Nanobody design against a Flavobacteriaceae antibiotic biosynthesis monooxygenase

The site on this antibiotic biosynthesis monooxygenase mixes hydrophobic side chains with lysines, a glutamate and a long loop rich in polar backbone groups. A binder has to cover nonpolar surface while leaving those charged and polar groups either paired or exposed to water. All structures and binding changes here were computed from modelled interfaces, and none was measured.

Target sequence: MIQRIWHGYTAPENAEAYETLLKEDIMPGIANKQIPGYLGMQILRRVSEENQGEIEFITIMNFSKLEDIKGFVGKNYAMANLPEKAVKLMKRYDTQSQHYDIRDQQEY

Starting nanobody: EVQLQASGGGLVQAGGSLRLSCAASRSDVGFYYMGWYRQAPGKQRELVASIDGFGDEKYPDSVKGRFAISRDNAENTVYLQMNSLKPEDTAVYYCNTKDLNGEEFWGQGTQVTVSS

Backbone model:
């Protein structure tokens, strides 16, 4: 199982709108497309006590294998793949995503 | 430099169909927006269809139900299936894409002529 991780940053005033967009539109929309090998998504918002002028979000997409990711984004799978409506809410964002193989996972 | 190669235009009778394709010259460039625009003589260029990185499609009412955009991310190629063509669809059709840095790219265009 491969995790595809992406970072995006909103202005503070766009953070609630972006989080709502992710939860209510983007995540269900991706699920409904039945992308081959796609297993699910986690949405993270950075916890911080400091105002940094931006709010960091992470999306973690789980795929069965790397080839399924290439089917999603193309041959250069490190490139980010973004819906236009998300880009409109970003202050800045990573143009690349990182990919990790899960080696161990434990629950306590 | 990204170059877009559009093809599939030509002469067709009203009620007929055409399929346009647009391939990017490089497969190593990511795009979050791909679209088709058309321009008839004496008119402004107008959006005909668009698709984003997640496959969300948009169409103006003038072509909705007749035109279908699709995307092959593996080949960095976008397609426009045009059905039930009308003489008013006659135009030069341009493919357009936006990369992740906000850079916009246009193809040279392909002529579509629909005869009555």
């Amino acid at each position: 199982m491969i995790q595809r991780i992406w970072h995006g940053y909103t202005a503070p005033e766009n953070a609630e709108a972006y989080e709502t967009l992710l939860k209510e539109d983007i995540m269900p929309g991706i699920a409904n497309k039945q992308i081959p090998g796609y297993l699910g998504m986690q949405i993270l918002r950075r916890v911080s006590e400091e105002n940094q002028g931006e709010i960091e979000f992470i999306t973690i997409m789980n795929f069965s294998k790397l080839e399924d990711i290439k089917g999603f984004v193309g041959k250069n799978y490190a490139m980010a793949n973004l819906p236009e409506k998300a880009v409109k809410l970003m202050k800045r964002y990573d143009t690349q995503s990182q990919h990790y193989d899960i080696r161990d996972q434990q629950e306590y | 430099e990204v170059q877009l190669q559009a093809s599939g235009g030509g002469l067709v009778q009203a009620g007929g169909s055409l399929r346009l394709s647009c391939a990017a010259s490089r497969s190593d460039v990511g795009f979050y927006y791909m679209g088709w625009y058309r321009q008839a003589p004496g008119k402004q260029r107008e959006l005909v269809a668009s698709i984003d990185g997640f496959g969300d499609e948009k169409y103006p009412d003038s072509v909705k139900g007749r035109f279908a955009i699709s995307r092959d991310n593996a080949e960095n190629t976008v397609y426009l299936q045009m059905n039930s063509l009308k003489p008013e669809d006659t135009a030069v059709y341009y493919c357009n894409t936006k990369d992740l840095n906000g850079e916009e790219f246009w193809g040279q265009g392909t002529q579509v002529t629909v005869s009555s």

Residues are numbered sequentially along each chain, not by an antibody scheme. Every change was made in the nanobody and compared with the current lead, initially the starting design.

1. D52V replaced a CDR2 aspartate that lay against target P83 and hydrogen-bonded to the backbone of target E84. The predicted consequence was weakened binding. The candidate could not be placed reliably on the target. Valine cannot accept a hydrogen bond, so the loop may have lost an anchor.

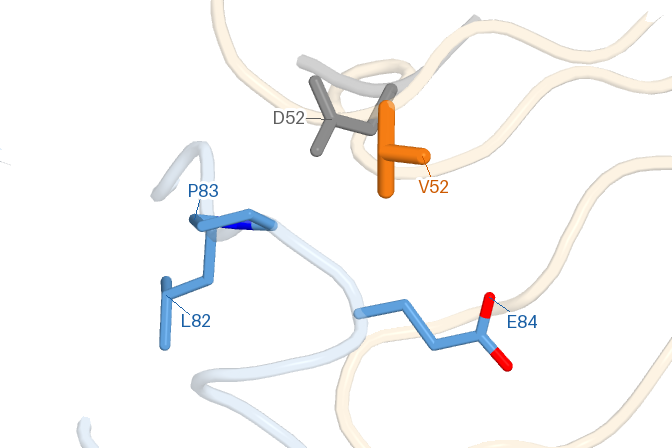
D52V beside target L82, P83 and E84, with the old side chain gray, the new one orange and the target's residues blue. The close-ups each come from a single predicted structure, whose polar contacts are dashed; the description keeps to bonds found in a majority of the models.

2. D28S and Y33R changed two CDR1 residues, the first grazing target N76 and M79, the second target E84. The result was a looser predicted binder than the current lead, with no dependable pose. Such faint original contacts did not explain the loss.

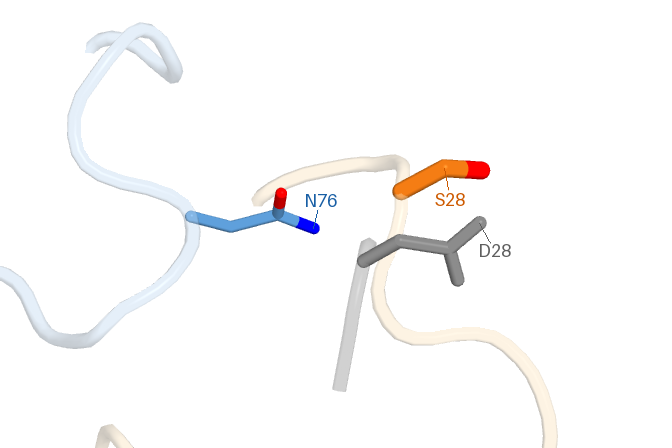
D28S with target N76.

3. D52F removed the aspartate next to target P83 and E84. L100T replaced a CDR3 leucine that packed against target A80, L82 and T95 and bonded through its backbone to target Y93. The variant showed poorer predicted binding and an uncertain placement. Like valine, phenylalanine could not supply the aspartate's hydrogen bond, though the smaller, polar threonine may also have contributed.

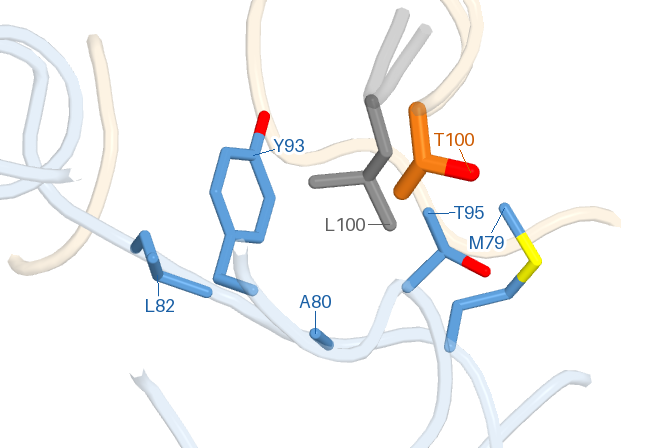
L100T among target M79, A80, L82, Y93 and T95.

4. G53F added a ring to the CDR2 glycine whose backbone bonded to target N81, while L100S shortened the leucine on target A80, L82 and T95. Once both were introduced, the nanobody became a weaker binder in the model, and its position was unresolved. Crowding at 53 and lost nonpolar contact at 100 were both plausible causes.

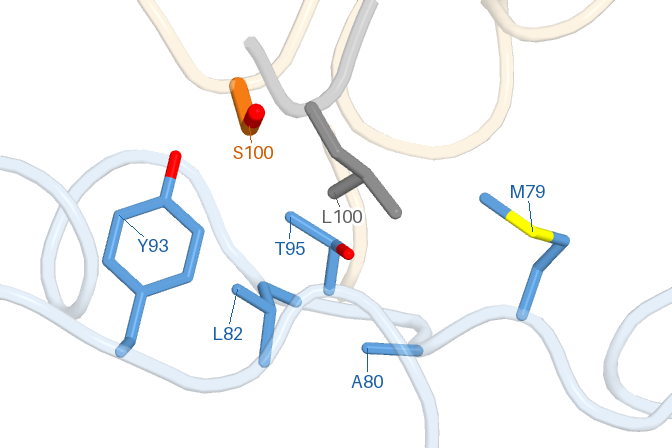
L100S overlaid on the earlier pose, with target M79, A80, L82, Y93 and T95.

5. Y32S removed a CDR1 ring resting on target E84 and V87, and G53S altered the glycine bonded to target N81. Against the current lead, predicted binding was worse. No trustworthy complex emerged. Serine probably covered too little surface at 32, and even a small side chain may have disturbed the backbone at 53.

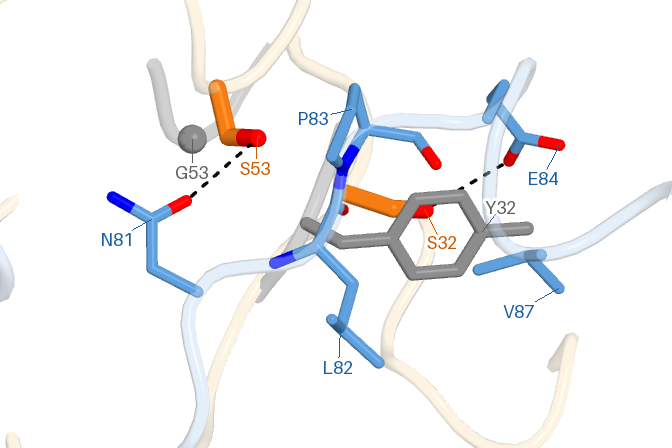
Y32S and G53S near target N81, L82, P83, E84 and V87.

6. Y33N changed the tyrosine grazing target E84. F54L replaced a CDR2 ring surrounded by target I26, I30, F72, N81, L82 and P83, whose backbone bonded to target K33. The consequence was roughly preserved predicted binding, and the lead stayed. N33 still grazed E84, while L54 kept I30, N81, P83 and the backbone bond. A smaller hydrophobic group apparently sufficed in this pairing.

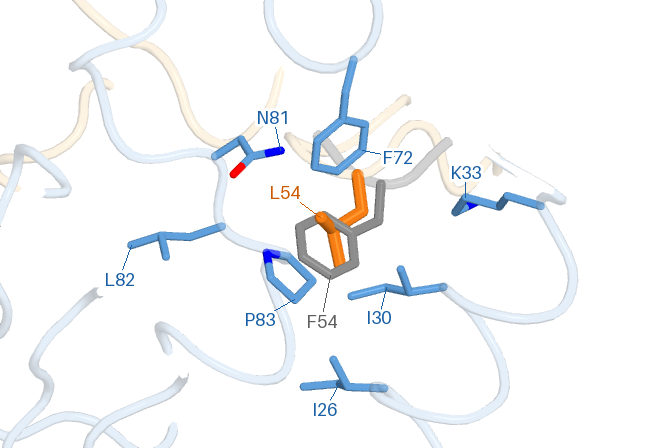
F54L among target I26, I30, K33, F72, N81, L82 and P83.

7. S27Y enlarged a CDR1 serine that brushed target K75 and N76, and Y33R replaced the tyrosine near target E84. This candidate was predicted to bind more loosely than the current lead and had no reliable orientation. Y33R had now appeared in two setbacks, which cast suspicion on the arginine without isolating it.

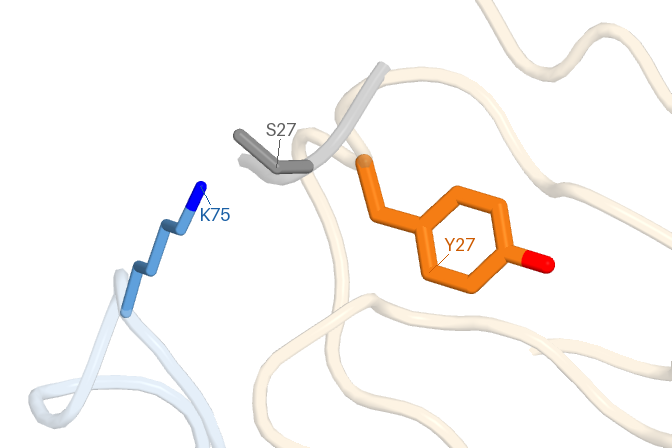
S27Y overlaid on the earlier pose, with target K75.

8. Y32G removed the ring on target E84 and V87, while D56P removed a CDR2 aspartate salt-bridged to target K33 and K85. The variant showed poorer computed binding, with its placement in doubt. Lost packing, lost charge pairing or proline's constraint on the loop could each have been responsible.

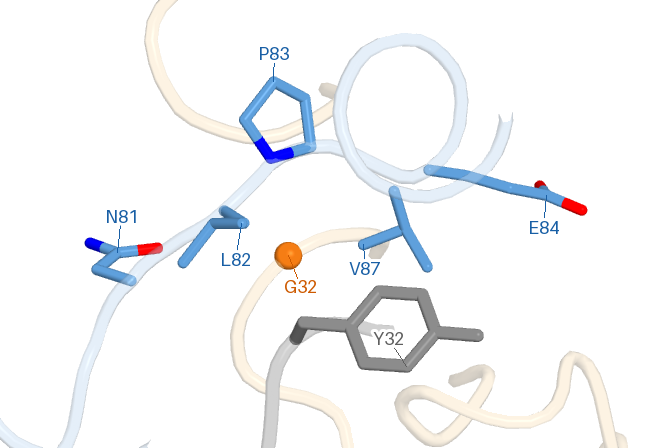
Y32G near target N81, L82, P83, E84 and V87.

9. G55Y put a tyrosine on a CDR2 glycine that scarcely reached target K33. Once it was introduced, the nanobody became a much tighter predicted binder, and this candidate became the current lead. Y55 packed against target K33, I35 and F72 and took over the backbone bond to K33 from binder F54. F54 now reached target M61, and binder G53 gained a backbone-to-backbone bond with target L82. The ring probably covered vacant nonpolar surface and helped seat the whole loop.

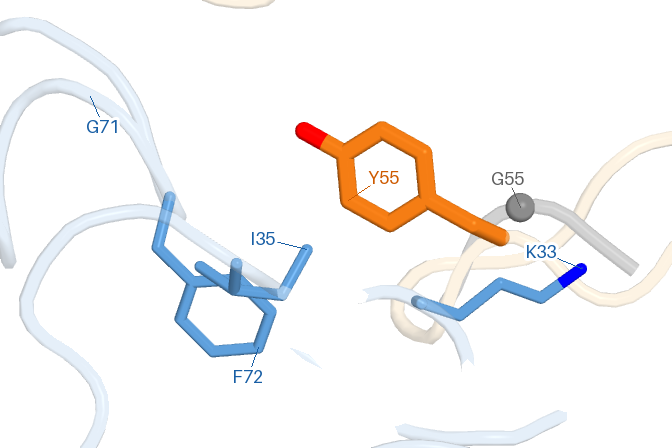
G55Y with target K33, I35, G71 and F72.

10. G30N changed a CDR1 glycine in faint contact with target M79, and L100V trimmed the leucine on target A80, L82 and T95. Against the current lead, predicted binding was better, and both changes were carried forward. N30 packed against target V73, N76 and M79 and hydrogen-bonded to the N76 backbone. V100 kept the leucine's contacts, including the backbone bond to target Y93. The new contacts made asparagine the likelier contributor, although neither change was tested alone.

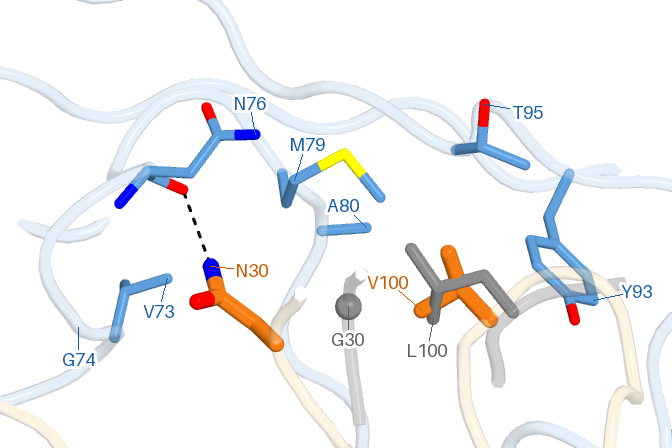
L100V and G30N with target V73, G74, N76, M79, A80, Y93 and T95.

11. Y32I replaced the ring now lying on target L82 and V87. F54R replaced the one enclosed by target I26, I30, M61, F72 and N81 to P83. The predicted consequence was greatly weakened binding, with no credible pose. Burying a charge in that hydrophobic pocket was probably costly, and the change at 32 may have added to the loss.

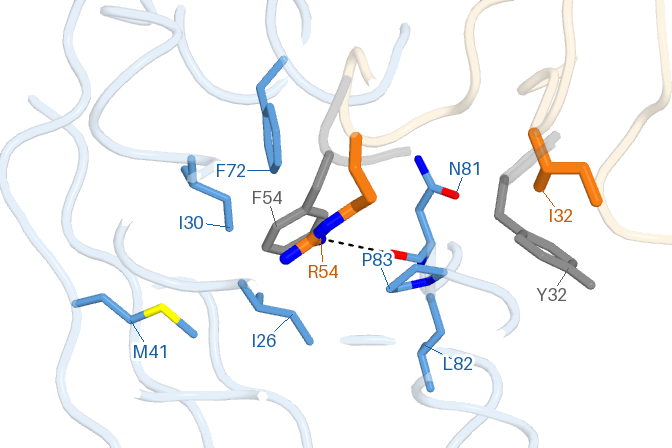
F54R and Y32I with target I26, I30, M41, F72, N81, L82 and P83.

12. N30H replaced the asparagine bonded to target N76, and F54V shrank the ring in the pocket. The result was a far looser predicted binder than the current lead. The pose shifted: H30 bonded to the backbone of target V73 instead, and V54 kept only target F72. Binder G53 and Y55 lost their backbone bonds to target L82 and K33. Despite new contacts from Y55 to target D25 and I26, the fit suffered, and binder D52 approached the like charge of target E84. Valine was perhaps too short to hold the pocket as leucine had.

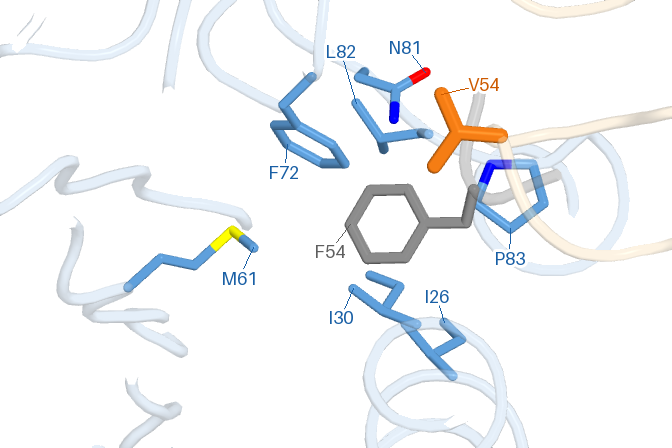
F54V among target I26, I30, M61, F72, N81, L82 and P83.

13. N30W replaced the asparagine on target V73, N76 and M79, while G53M replaced the glycine bonded to target N81 and L82. The variant showed much poorer predicted binding and could not be positioned with confidence. Either bulky side chain might have blocked close approach to the target loop.

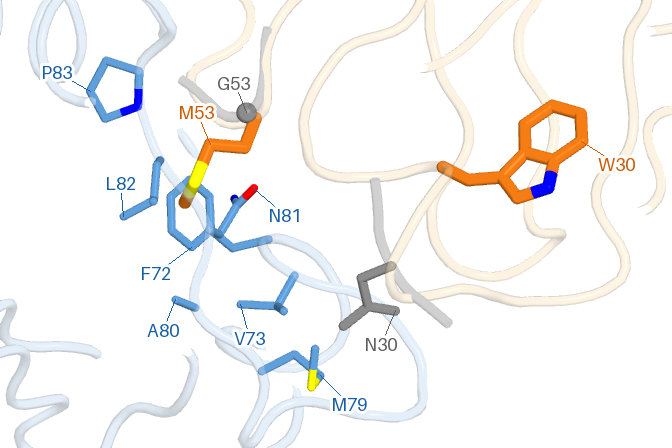
N30W and G53M overlaid on the earlier pose, with target F72, V73 and M79 to P83.

14. Y55F removed the hydroxyl from the ring on target K33, I35 and F72. With this change, the nanobody was predicted to be neither appreciably tighter nor weaker, and the lead kept its tyrosine. F55 made the same contacts, including the backbone bond, suggesting that the ring mattered and the hydroxyl was dispensable.

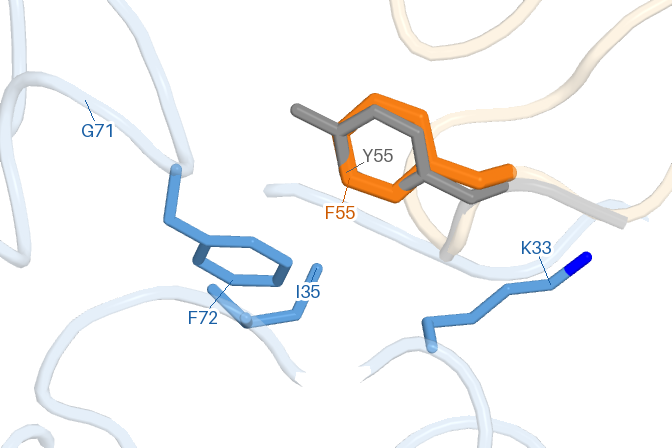
Y55F with target K33, I35, G71 and F72.

15. Y33F removed the hydroxyl from a tyrosine now packed on target E84, and F54N put an amide in place of the pocket's ring. Against the current lead, predicted binding was far worse. No convincing arrangement was found. A small polar group among hydrophobic walls seemed a likelier cause than the milder change at 33.

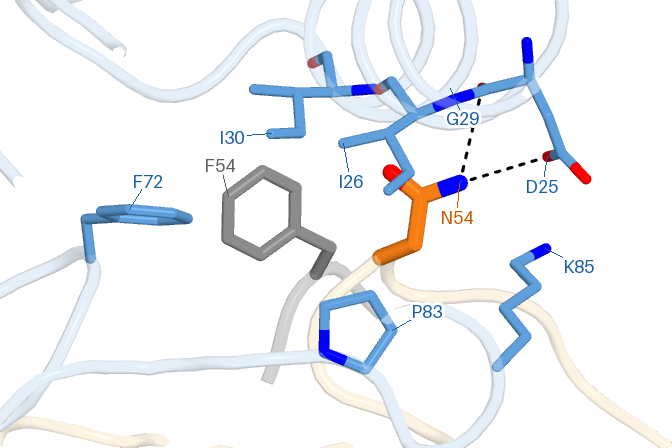
F54N with target D25, I26, G29, I30, F72, P83 and K85.

16. S27T changed a serine now resting on target K75. D56F replaced the aspartate, which by this stage only brushed target K33 and K85. The predicted consequence was strengthened binding, and the pair entered the current lead. T27 made little contact with K75, whereas F56 packed against target I26, G29, I30, K33, P83 and K85. The gain probably came from the ring covering the helix face and the lysines' hydrocarbon stems, though it was not isolated.

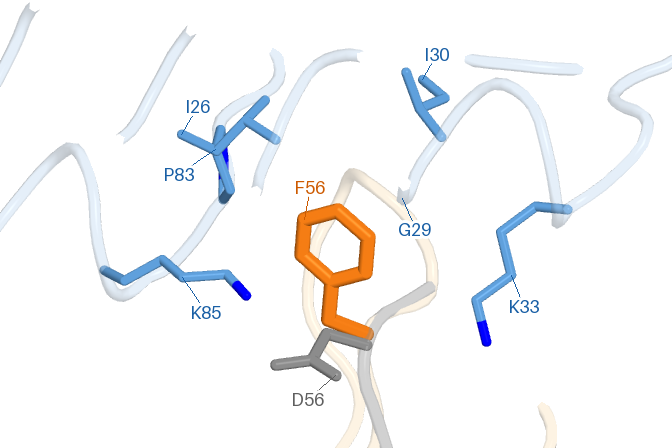
D56F among target I26, G29, I30, K33, P83 and K85.

17. Y55W enlarged the ring on target K33, I35 and F72, while F56D restored aspartate in place of the neighbouring, broadly packed ring. The result was a looser binder than the current lead in the model. W55 kept K33 and I35 but lost F72, D56 merely grazed the two lysines, and binder Y32 left target E84. Reduced packing at either changed position could have accounted for the decline.

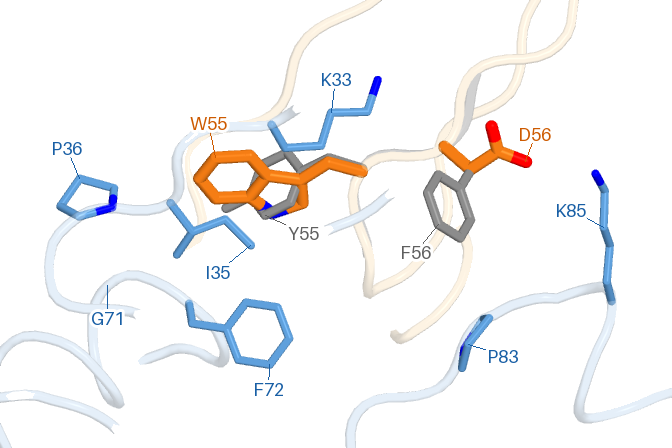
Y55W and F56D with target K33, I35, P36, G71, F72, P83 and K85.

18. N30F replaced the asparagine bonded to target N76, and F56E replaced the ring lying between target I26 and K85. The variant showed poorer predicted binding. F30 touched target V73, M79 and N81 but lost the hydrogen bond, while E56 sat near the like charge of target D25. Binder Y32 and G53 lost their hold on target L82, and binder F54 lost a contact with target M41. Each change seemed to put unsuitable chemistry on its patch.

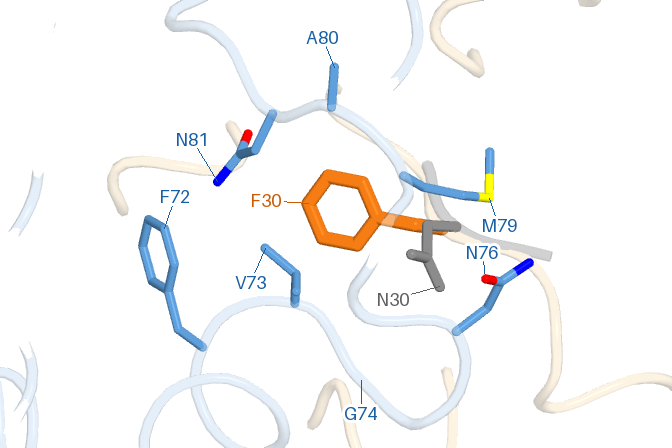
N30F with target F72, V73, G74, N76, M79, A80 and N81.

19. F31L changed a CDR1 residue grazing target N81, and Y32F removed the hydroxyl from the ring on target L82, E84 and V87. Once both were introduced, the nanobody became a weaker predicted binder. L31 made no lasting contact, F32 exchanged E84 for target N81, and binder G53 lost its bond to L82. Small adjustments in CDR1 may therefore have unsettled CDR2.

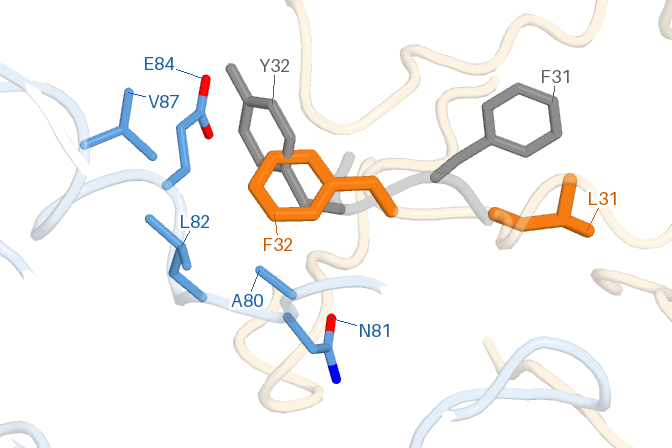
Y32F and F31L with target A80, N81, L82, E84 and V87.

The best design was candidate 16, carrying S27T, G30N, G55Y, D56F and L100V. Its interface was modelled with confidence, and it was predicted to bind far better than the start.

Final nanobody: EVQLQASGGGLVQAGGSLRLSCAASRTDVNFYYMGWYRQAPGKQRELVASIDGFYFEKYPDSVKGRFAISRDNAENTVYLQMNSLKPEDTAVYYCNTKDVNGEEFWGQGTQVTVSS

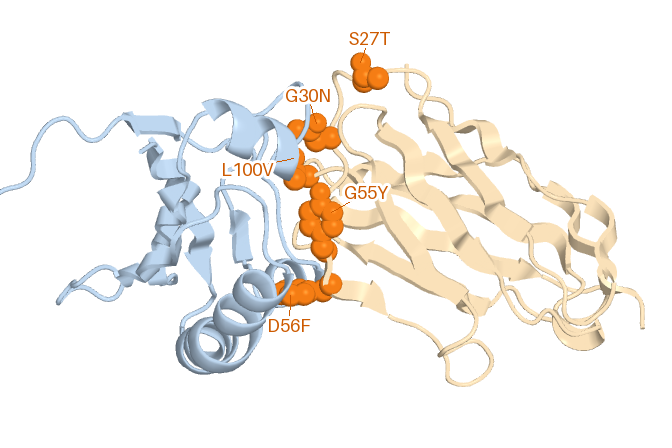
The final complex, with the target pale blue, the binder pale orange and side chains that differ from the start as orange spheres.

The predictions favored three consecutive aromatic residues in CDR2. Binder F54 filled the pocket formed by target I26, I30, M41, M61, F72 and N81 to P83. Leucine there was tolerated in an early pairing, while candidates with valine, asparagine or arginine fared far worse. Position 55 suited tyrosine or phenylalanine against target K33, I35 and F72, the clearest gain from a single change. At 56, the predictions leaned toward phenylalanine over an acid, despite the nearby lysines.

Around this core, they favored partners for the target's backbone: binder D52 for E84, binder G53 for N81 and L82, and binder N30 for N76. Tyrosine at 32 and a nonpolar valine or leucine at 100 completed the packing. Most of these preferences came from paired changes and remained inferences. On that evidence, the things to avoid were polar or charged groups at 54, acids at 56, any side chain at 53, bulky rings at 30, arginine at 33, and loss of the aspartate at 52 or the tyrosine at 32.